Client: The target is the large polyvalent protein-associated domain-containing protein from Streptococcus.

Target sequence: MNTFKKDIIQHYPKNDSFLYRLLSRMQYDCNYYLGNGERCEKYLWGETVELHLAYMELLWDNFSSTEKPEWLTKEELEDYKRKMILK

Starting nanobody, numbered sequentially: QVQLQESGGGLVQAGGSLRLSCAASGRPENILFIGWFRQAPGKEREFVATVFWKGSKKVYADFVKGRFTLSRDNAKNMVYLQMNSLKPEDTAVYYCGALSPGRGLIYSGLVDYWGQGTQVTVSS

The predicted pose of the binder on its target:
Amino acid sequence: MNTFKKDIIQHYPKNDSFLYRLLSRMQYDCNYYLGNGERCEKYLWGETVELHLAYMELLWDNFSSTEKPEWLTKEELEDYKRKMILK
Amino acid sequence: QVQLQESGGGLVQAGGSLRLSCAASGRPENILFIGWFRQAPGKEREFVATVFWKGSKKVYADFVKGRFTLSRDNAKNMVYLQMNSLKPEDTAVYYCGALSPGRGLIYSGLVDYWGQGTQVTVSS
Repeated sequence: MNTFKKDIIQHYPKNDSFLYRLLSRMQYDCNYYLGNGERCEKYLWGETVELHLAYMELLWDNFSSTEKPEWLTKEELEDYKRKMILK
Repeated sequence: QVQLQESGGGLVQAGGSLRLSCAASGRPENILFIGWFRQAPGKEREFVATVFWKGSKKVYADFVKGRFTLSRDNAKNMVYLQMNSLKPEDTAVYYCGALSPGRGLIYSGLVDYWGQGTQVTVSS
């Protein structure tokens, strides 16, 4: 097994709650961006709209169908893309 | 602490191909995302392609339009960018960037580790 891969697995946060909390924070940032944040990219965890949404998609997709969060559906993710990318 | 080193840049004619490599070393225990970025003269650095380190799905910037492919060789700690159908607009310094969460969720998701960059020049 590759040392790099093994080290990442061993030192990465071990409970799935971290990844859920990160995804939840990223959704909060989307809502802020579209609302009181007045579309300011500065407050997005991902730094820019495109990258923030890319990270959300990657995290969301990595959860199995039974482990995907109940509070963020695929449809909502697509809705964020439509609203945030088109200004 | 993670060190990233890019290679594979060079001069190529429009329509040509290049394969960039990024060697990761050090202690990358908490890498969440790793990917490719580029910066053209007078422009801000922009995202090209990224992947969740534990996953296999990849996301590409809109301008890529199927021309570039991100891949990994986990056995060698390597990340690659295969660039095909290159255009003069692709001329830039290309960077490998890795992002870790930091401790907790207090910090933004700023890229924590950058390579030195590799120049890609596409002539007409």

Consultant: All structures and binding effects here are predictions from modelled interfaces, not measurements.

Client: What do L105G and L110S do in CDR3?

Consultant: They are predicted to strengthen binding, and this mutant becomes the template. Position 105 gives up the target's F18, R21, L22 and R25, while S110 hydrogen-bonds to target E47, which leucine only leaned against. The pose shifts, so a more flexible loop may settle better.

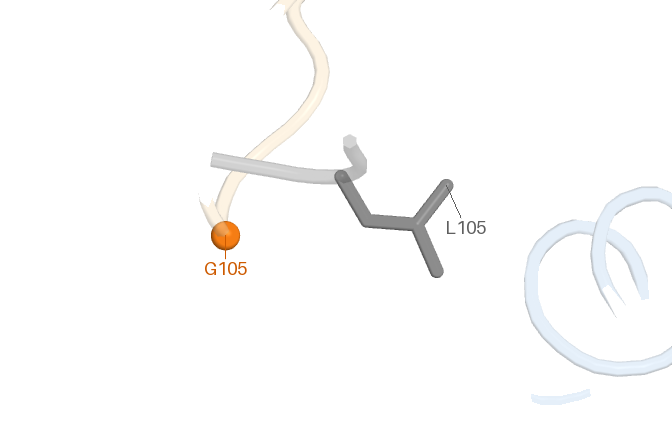
L105G, with the old binder laid onto the new pose, old side chains gray and new ones orange; target residues, blue elsewhere, are too distant to draw. In every panel, a dashed line is a polar contact in that particular model; the description keeps to bonds found in a majority of the models.

Client: On that template, what about E29S, F52L, K57S and S108V?

Consultant: Computed binding goes down. S29 gains the target's H11, and L52 in CDR2 trades target L19 for L58. S57 loses the salt bridge to target E57, a plausible cost, though nothing isolates it.

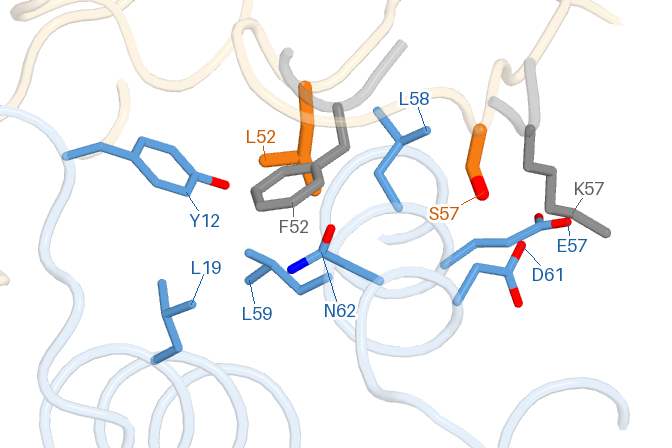
F52L and K57S beside target L19, E57, L58, L59, D61 and N62.

Client: And K57S with Y107S?

Consultant: That is a far poorer predicted binder. S57 still meets the target's L58 and D61, but the salt bridge goes again. Either residue at 107 only grazes the target, so tyrosine may matter for CDR3's shape.

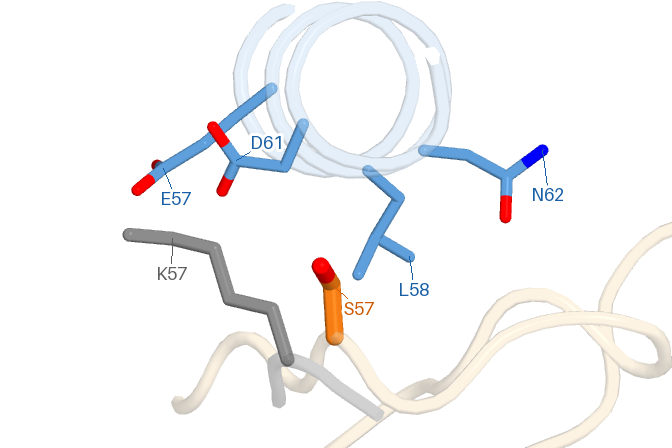
K57S near target E57, L58, D61 and N62.

Client: How does Y107S fare with F33L?

Consultant: The modelled interaction gets much weaker, with no reliable placement. F33 in CDR1 sits against the target's M26, W45, Y55 and L58. Leucine may underfill that hydrophobic patch, but Y107S is also suspect.

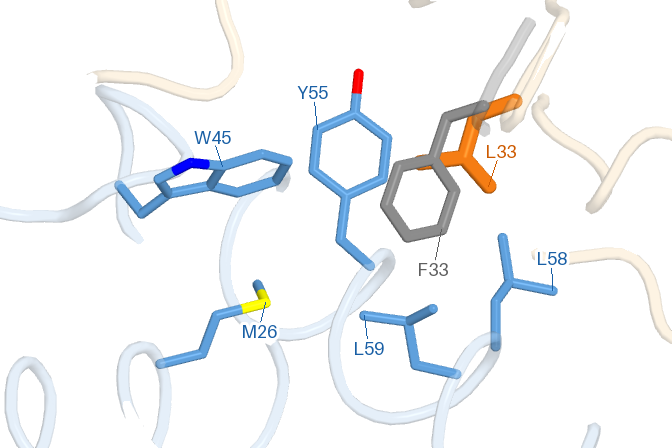
F33L among target M26, W45, Y55, L58 and L59.

Client: What about K58W, L99F, I106Y and S108T?

Consultant: Predicted binding falls sharply, and the pose becomes uncertain. The template's L99 rests on target W45 and Y55, while the other edited positions make glancing contact. Every replacement is larger, so crowding is possible.

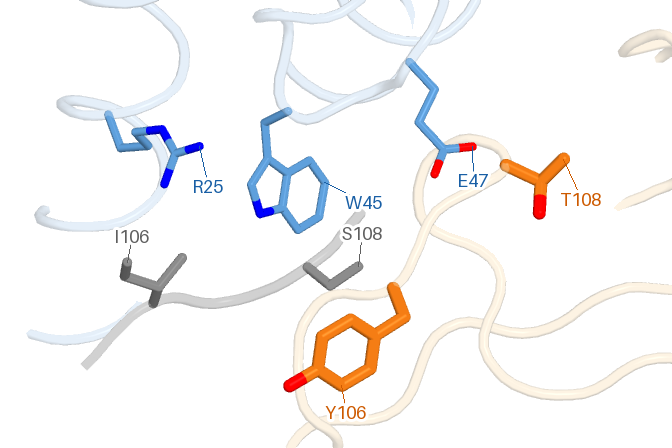
I106Y and S108T, laid onto the template's pose, near target R25, W45 and E47.

Client: Suppose we make F52W and Y113I.

Consultant: The mutant is predicted to bind far worse and has no dependable pose. The binder's Y113 has no lasting target contact, but F52 nestles against target L19, L59 and N62, where tryptophan may be too big.

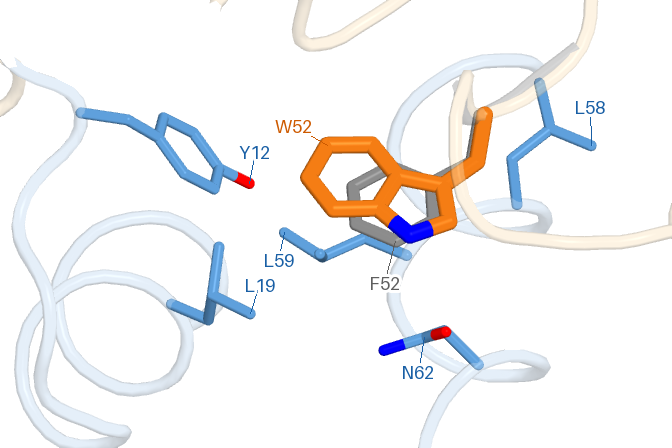
F52W, laid onto the template's pose, near target L19, L58, L59 and N62.

Client: What happens with K57W and S108I?

Consultant: Computed binding drops steeply, leaving the placement unclear. Tryptophan cannot replace lysine's charge pairing with target E57, and isoleucine adds bulk where the binder's S108 skims target W45.

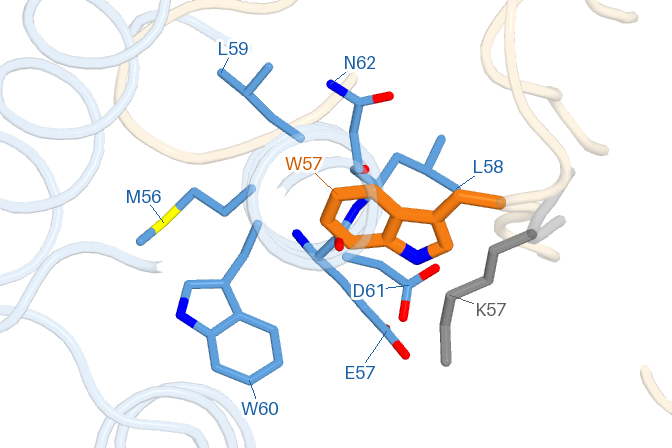
K57W, laid onto the template's pose, near target E57, L58 and D61.

Client: And R27Q, F33W, G55Q and Y107I?

Consultant: They are predicted to weaken binding greatly, and no convincing complex forms. The binder's R27 and G55 had little or no target contact. Tryptophan may overfill F33's hydrophobic site, although Y107 is lost too.

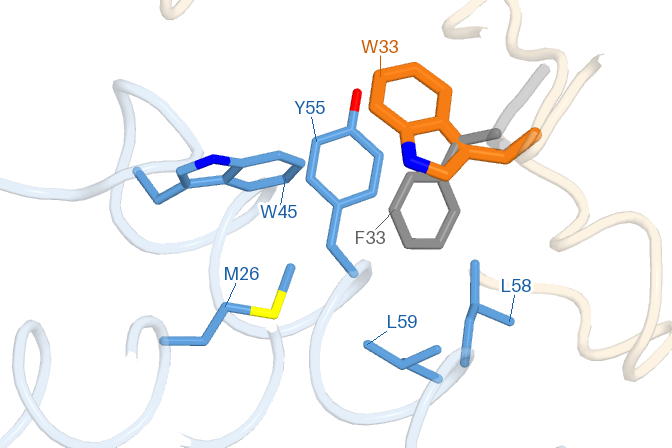
F33W, laid onto the template's pose, among target M26, W45, Y55, L58 and L59.

Client: How about N30E and F33D in CDR1?

Consultant: The modelled interaction is far weaker. In a different pose, E30 and D33 form salt bridges with the target's R21 and R25, respectively. These apparently cannot replace the phenylalanine's hydrophobic contacts.

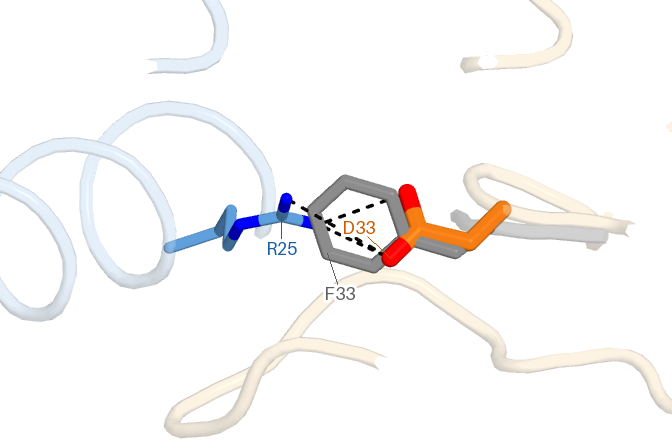
F33D near target R25, with the old binder laid onto the new pose.

Client: What do F52Y and P101L give?

Consultant: A much poorer predicted binder, without a trustworthy pose. Tyrosine adds a hydroxyl near the target's L19 and L59, where it may fit badly. The proline that lay against target Y12 also goes, so the cause is unclear.

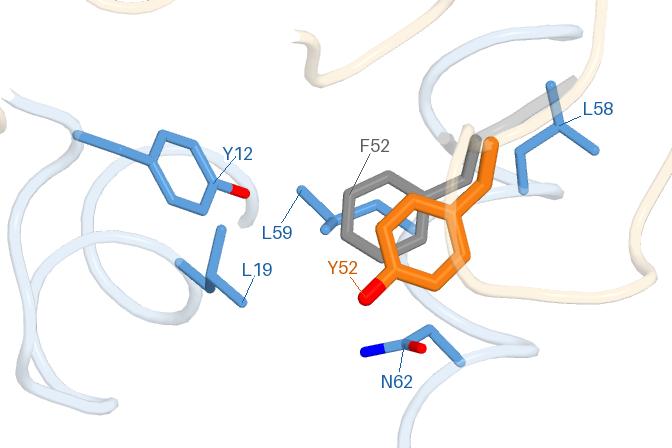
F52Y, laid onto the template's pose, near target L19, L58, L59 and N62.

Client: What about L32W and V59T?

Consultant: Computed binding goes far down, and the placement is unresolved. The binder's L32 only brushes target L19, L22 and W45, yet tryptophan may lack room there. Threonine brings polarity to V59's largely nonpolar contact with target A54, E57 and L58.

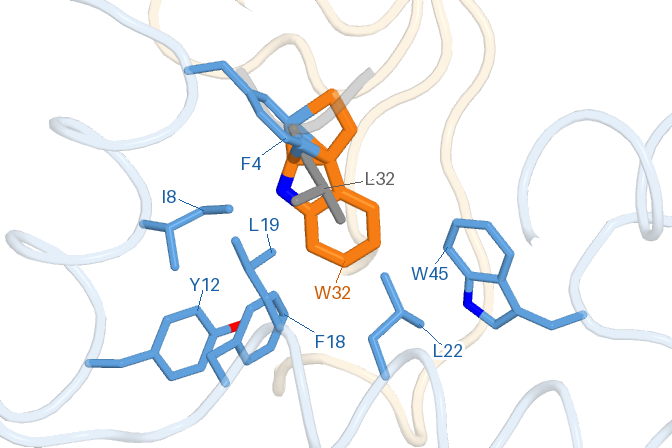
L32W near target F18, L19, L22 and W45.

Client: And T50I, L99F, Y107V and G109Y?

Consultant: This mutant is predicted to bind worse. I50 adds contact with the target's L51 and A54, but as the pose shifts, F99 loses target Y55 and S110 loses its hydrogen bond to target E47. The added hydrophobic contact seems insufficient compensation.

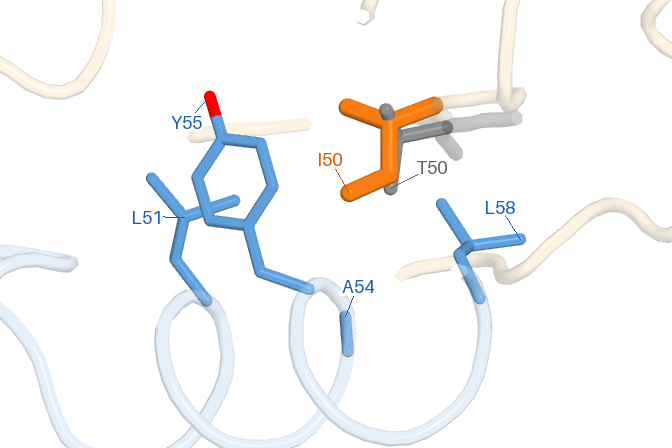
T50I beside target L51, A54, Y55 and L58.

Client: What comes of F52L, L99R, P101Y and G102D?

Consultant: The modelled interaction gets stronger, making this the template. R99 keeps the target's W45 and Y55 and adds a hydrogen bond to W45's backbone, suiting arginine's long stem and polar tip. Y101 moves from target Y12 to F18, and L52 meets target L58, L59 and N62. D102 makes no lasting contact, and S110's hydrogen bond goes. No single edit can take the credit; F52L also appeared in a poorer mutant.

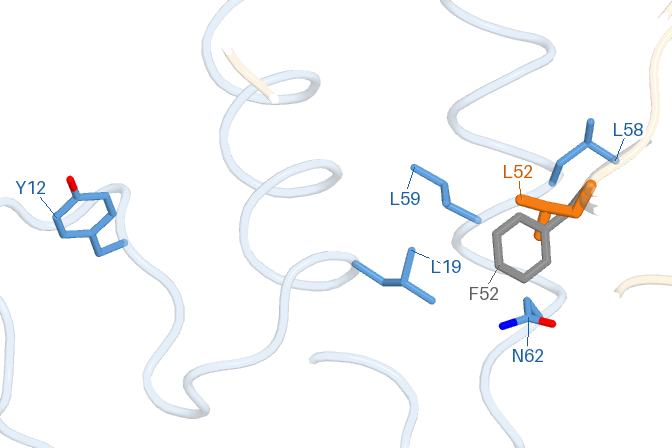
F52L near target L19, L58, L59 and N62.

Client: From there, what about G109S and S110K?

Consultant: Computed binding goes up, and both edits join the template. S109 lightly touches the target's L44, W45 and E47. K110 only grazes E47, losing a backbone hydrogen bond. The contacts don't explain the gain, though lysine's charge may suit the nearby glutamate.

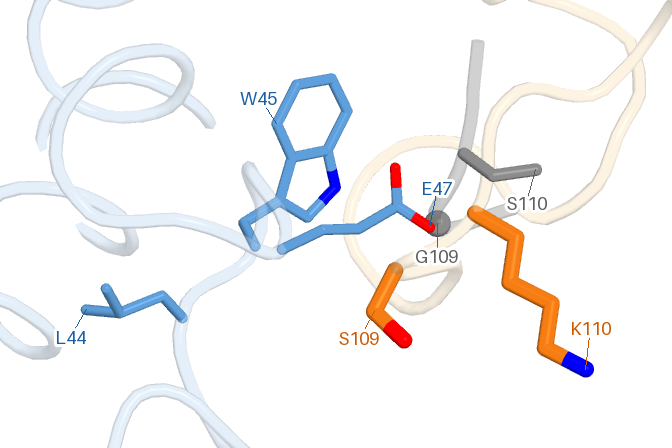
G109S and S110K beside target L44, W45 and E47.

Client: How do E29Q, L32Y, R99T and Y101F fare?

Consultant: They are predicted to weaken binding severely, with no reliable pose. Threonine is probably too short to reproduce R99's hydrogen bond to target W45. Position 32 also grows, and the ring against target F18 loses its hydroxyl, so blame is uncertain.

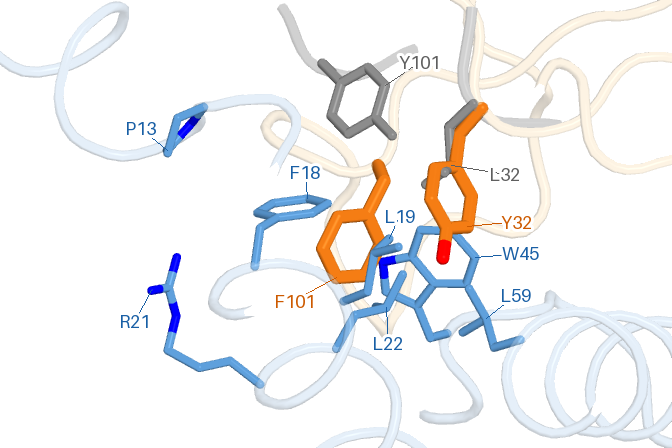
L32Y and Y101F, laid onto the template's pose, near target F18, L19, L22 and W45.

Client: And V51Q with L52H?

Consultant: Predicted binding is much weaker, and the placement doubtful. Both edits make CDR2 more polar near the target's L58. Histidine may suit that leucine and its neighbour L59 poorly.

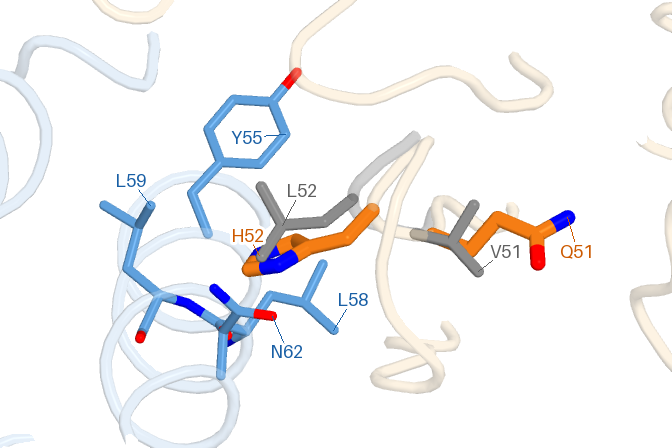
L52H and V51Q, laid onto the template's pose, near target Y55, L58, L59 and N62.

Client: What about L52P and V111A?

Consultant: That is a far poorer predicted binder, with no settled pose. Proline could distort CDR2 and lose leucine's reach to target L58 and L59. Alanine trims a residue that only skims target E47 and Y55.

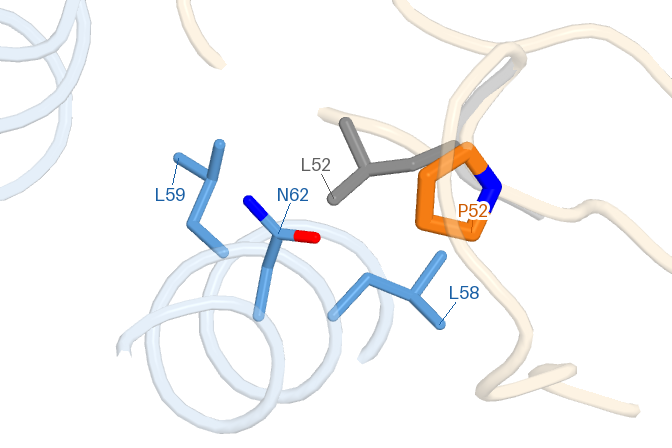
L52P, laid onto the template's pose, near target L58, L59 and N62.

Client: And V59A with S108G?

Consultant: Computed binding is essentially unchanged, so the template stays. A59 keeps the target's A54 and L58 but loses E57, and G108 loses a backbone hydrogen bond to target W45. The pose shifts, and gains elsewhere, including a salt bridge from R99 to target E47, may offset the losses.

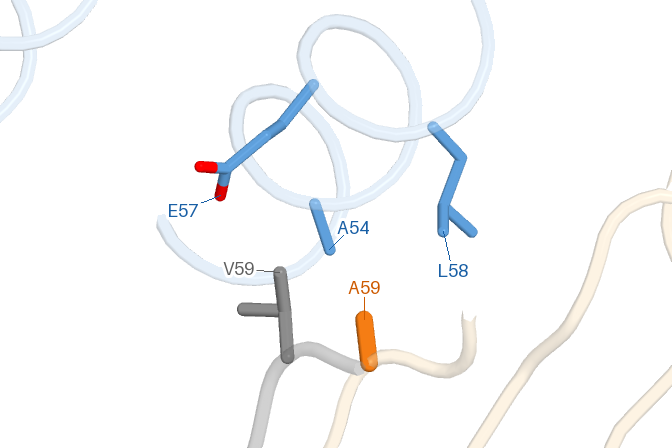
V59A beside target A54, E57 and L58.

Client: Which design comes out best?

Consultant: The one carrying F52L, L99R, P101Y, G102D, L105G, G109S and L110K. It is predicted to bind far better than the start, with a confidently modelled interface.

Final sequence: QVQLQESGGGLVQAGGSLRLSCAASGRPENILFIGWFRQAPGKEREFVATVLWKGSKKVYADFVKGRFTLSRDNAKNMVYLQMNSLKPEDTAVYYCGARSYDRGGIYSSKVDYWGQGTQVTVSS

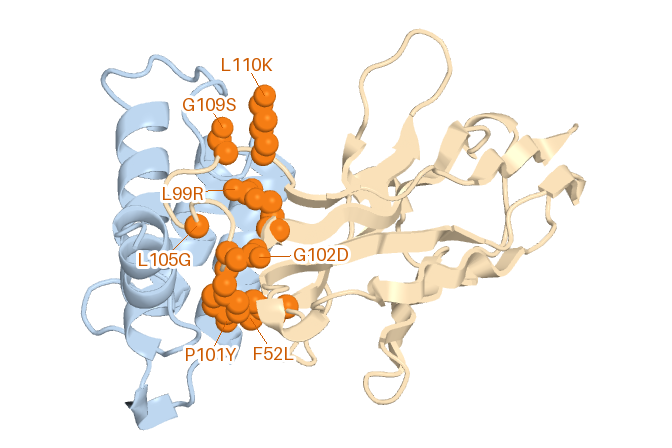
The final complex, target pale blue and binder pale orange, with side chains that differ from the start as orange spheres.

Client: So what does this target want?

Consultant: The predictions favor hydrophobic cover for the target's W45, Y55, L58 and L59, centred on the binder's F33, with leucine or phenylalanine at 52 and a small nonpolar residue at 59. Framework F37 and F47 cover target L51, and K57 supplies a positive charge for target E57.

In CDR3, they favor R99 reaching the backbone of target W45, Y101 against target F18, and I106 against target F18, R21, L22 and R25. The binder's G105, I106 and S108 also make backbone hydrogen bonds to W45.

They disfavor replacing F33, K57 or Y107, enlarging L32, and putting tryptophan, tyrosine, histidine or proline at 52. Because the edits always came in groups, each preference remains an inference.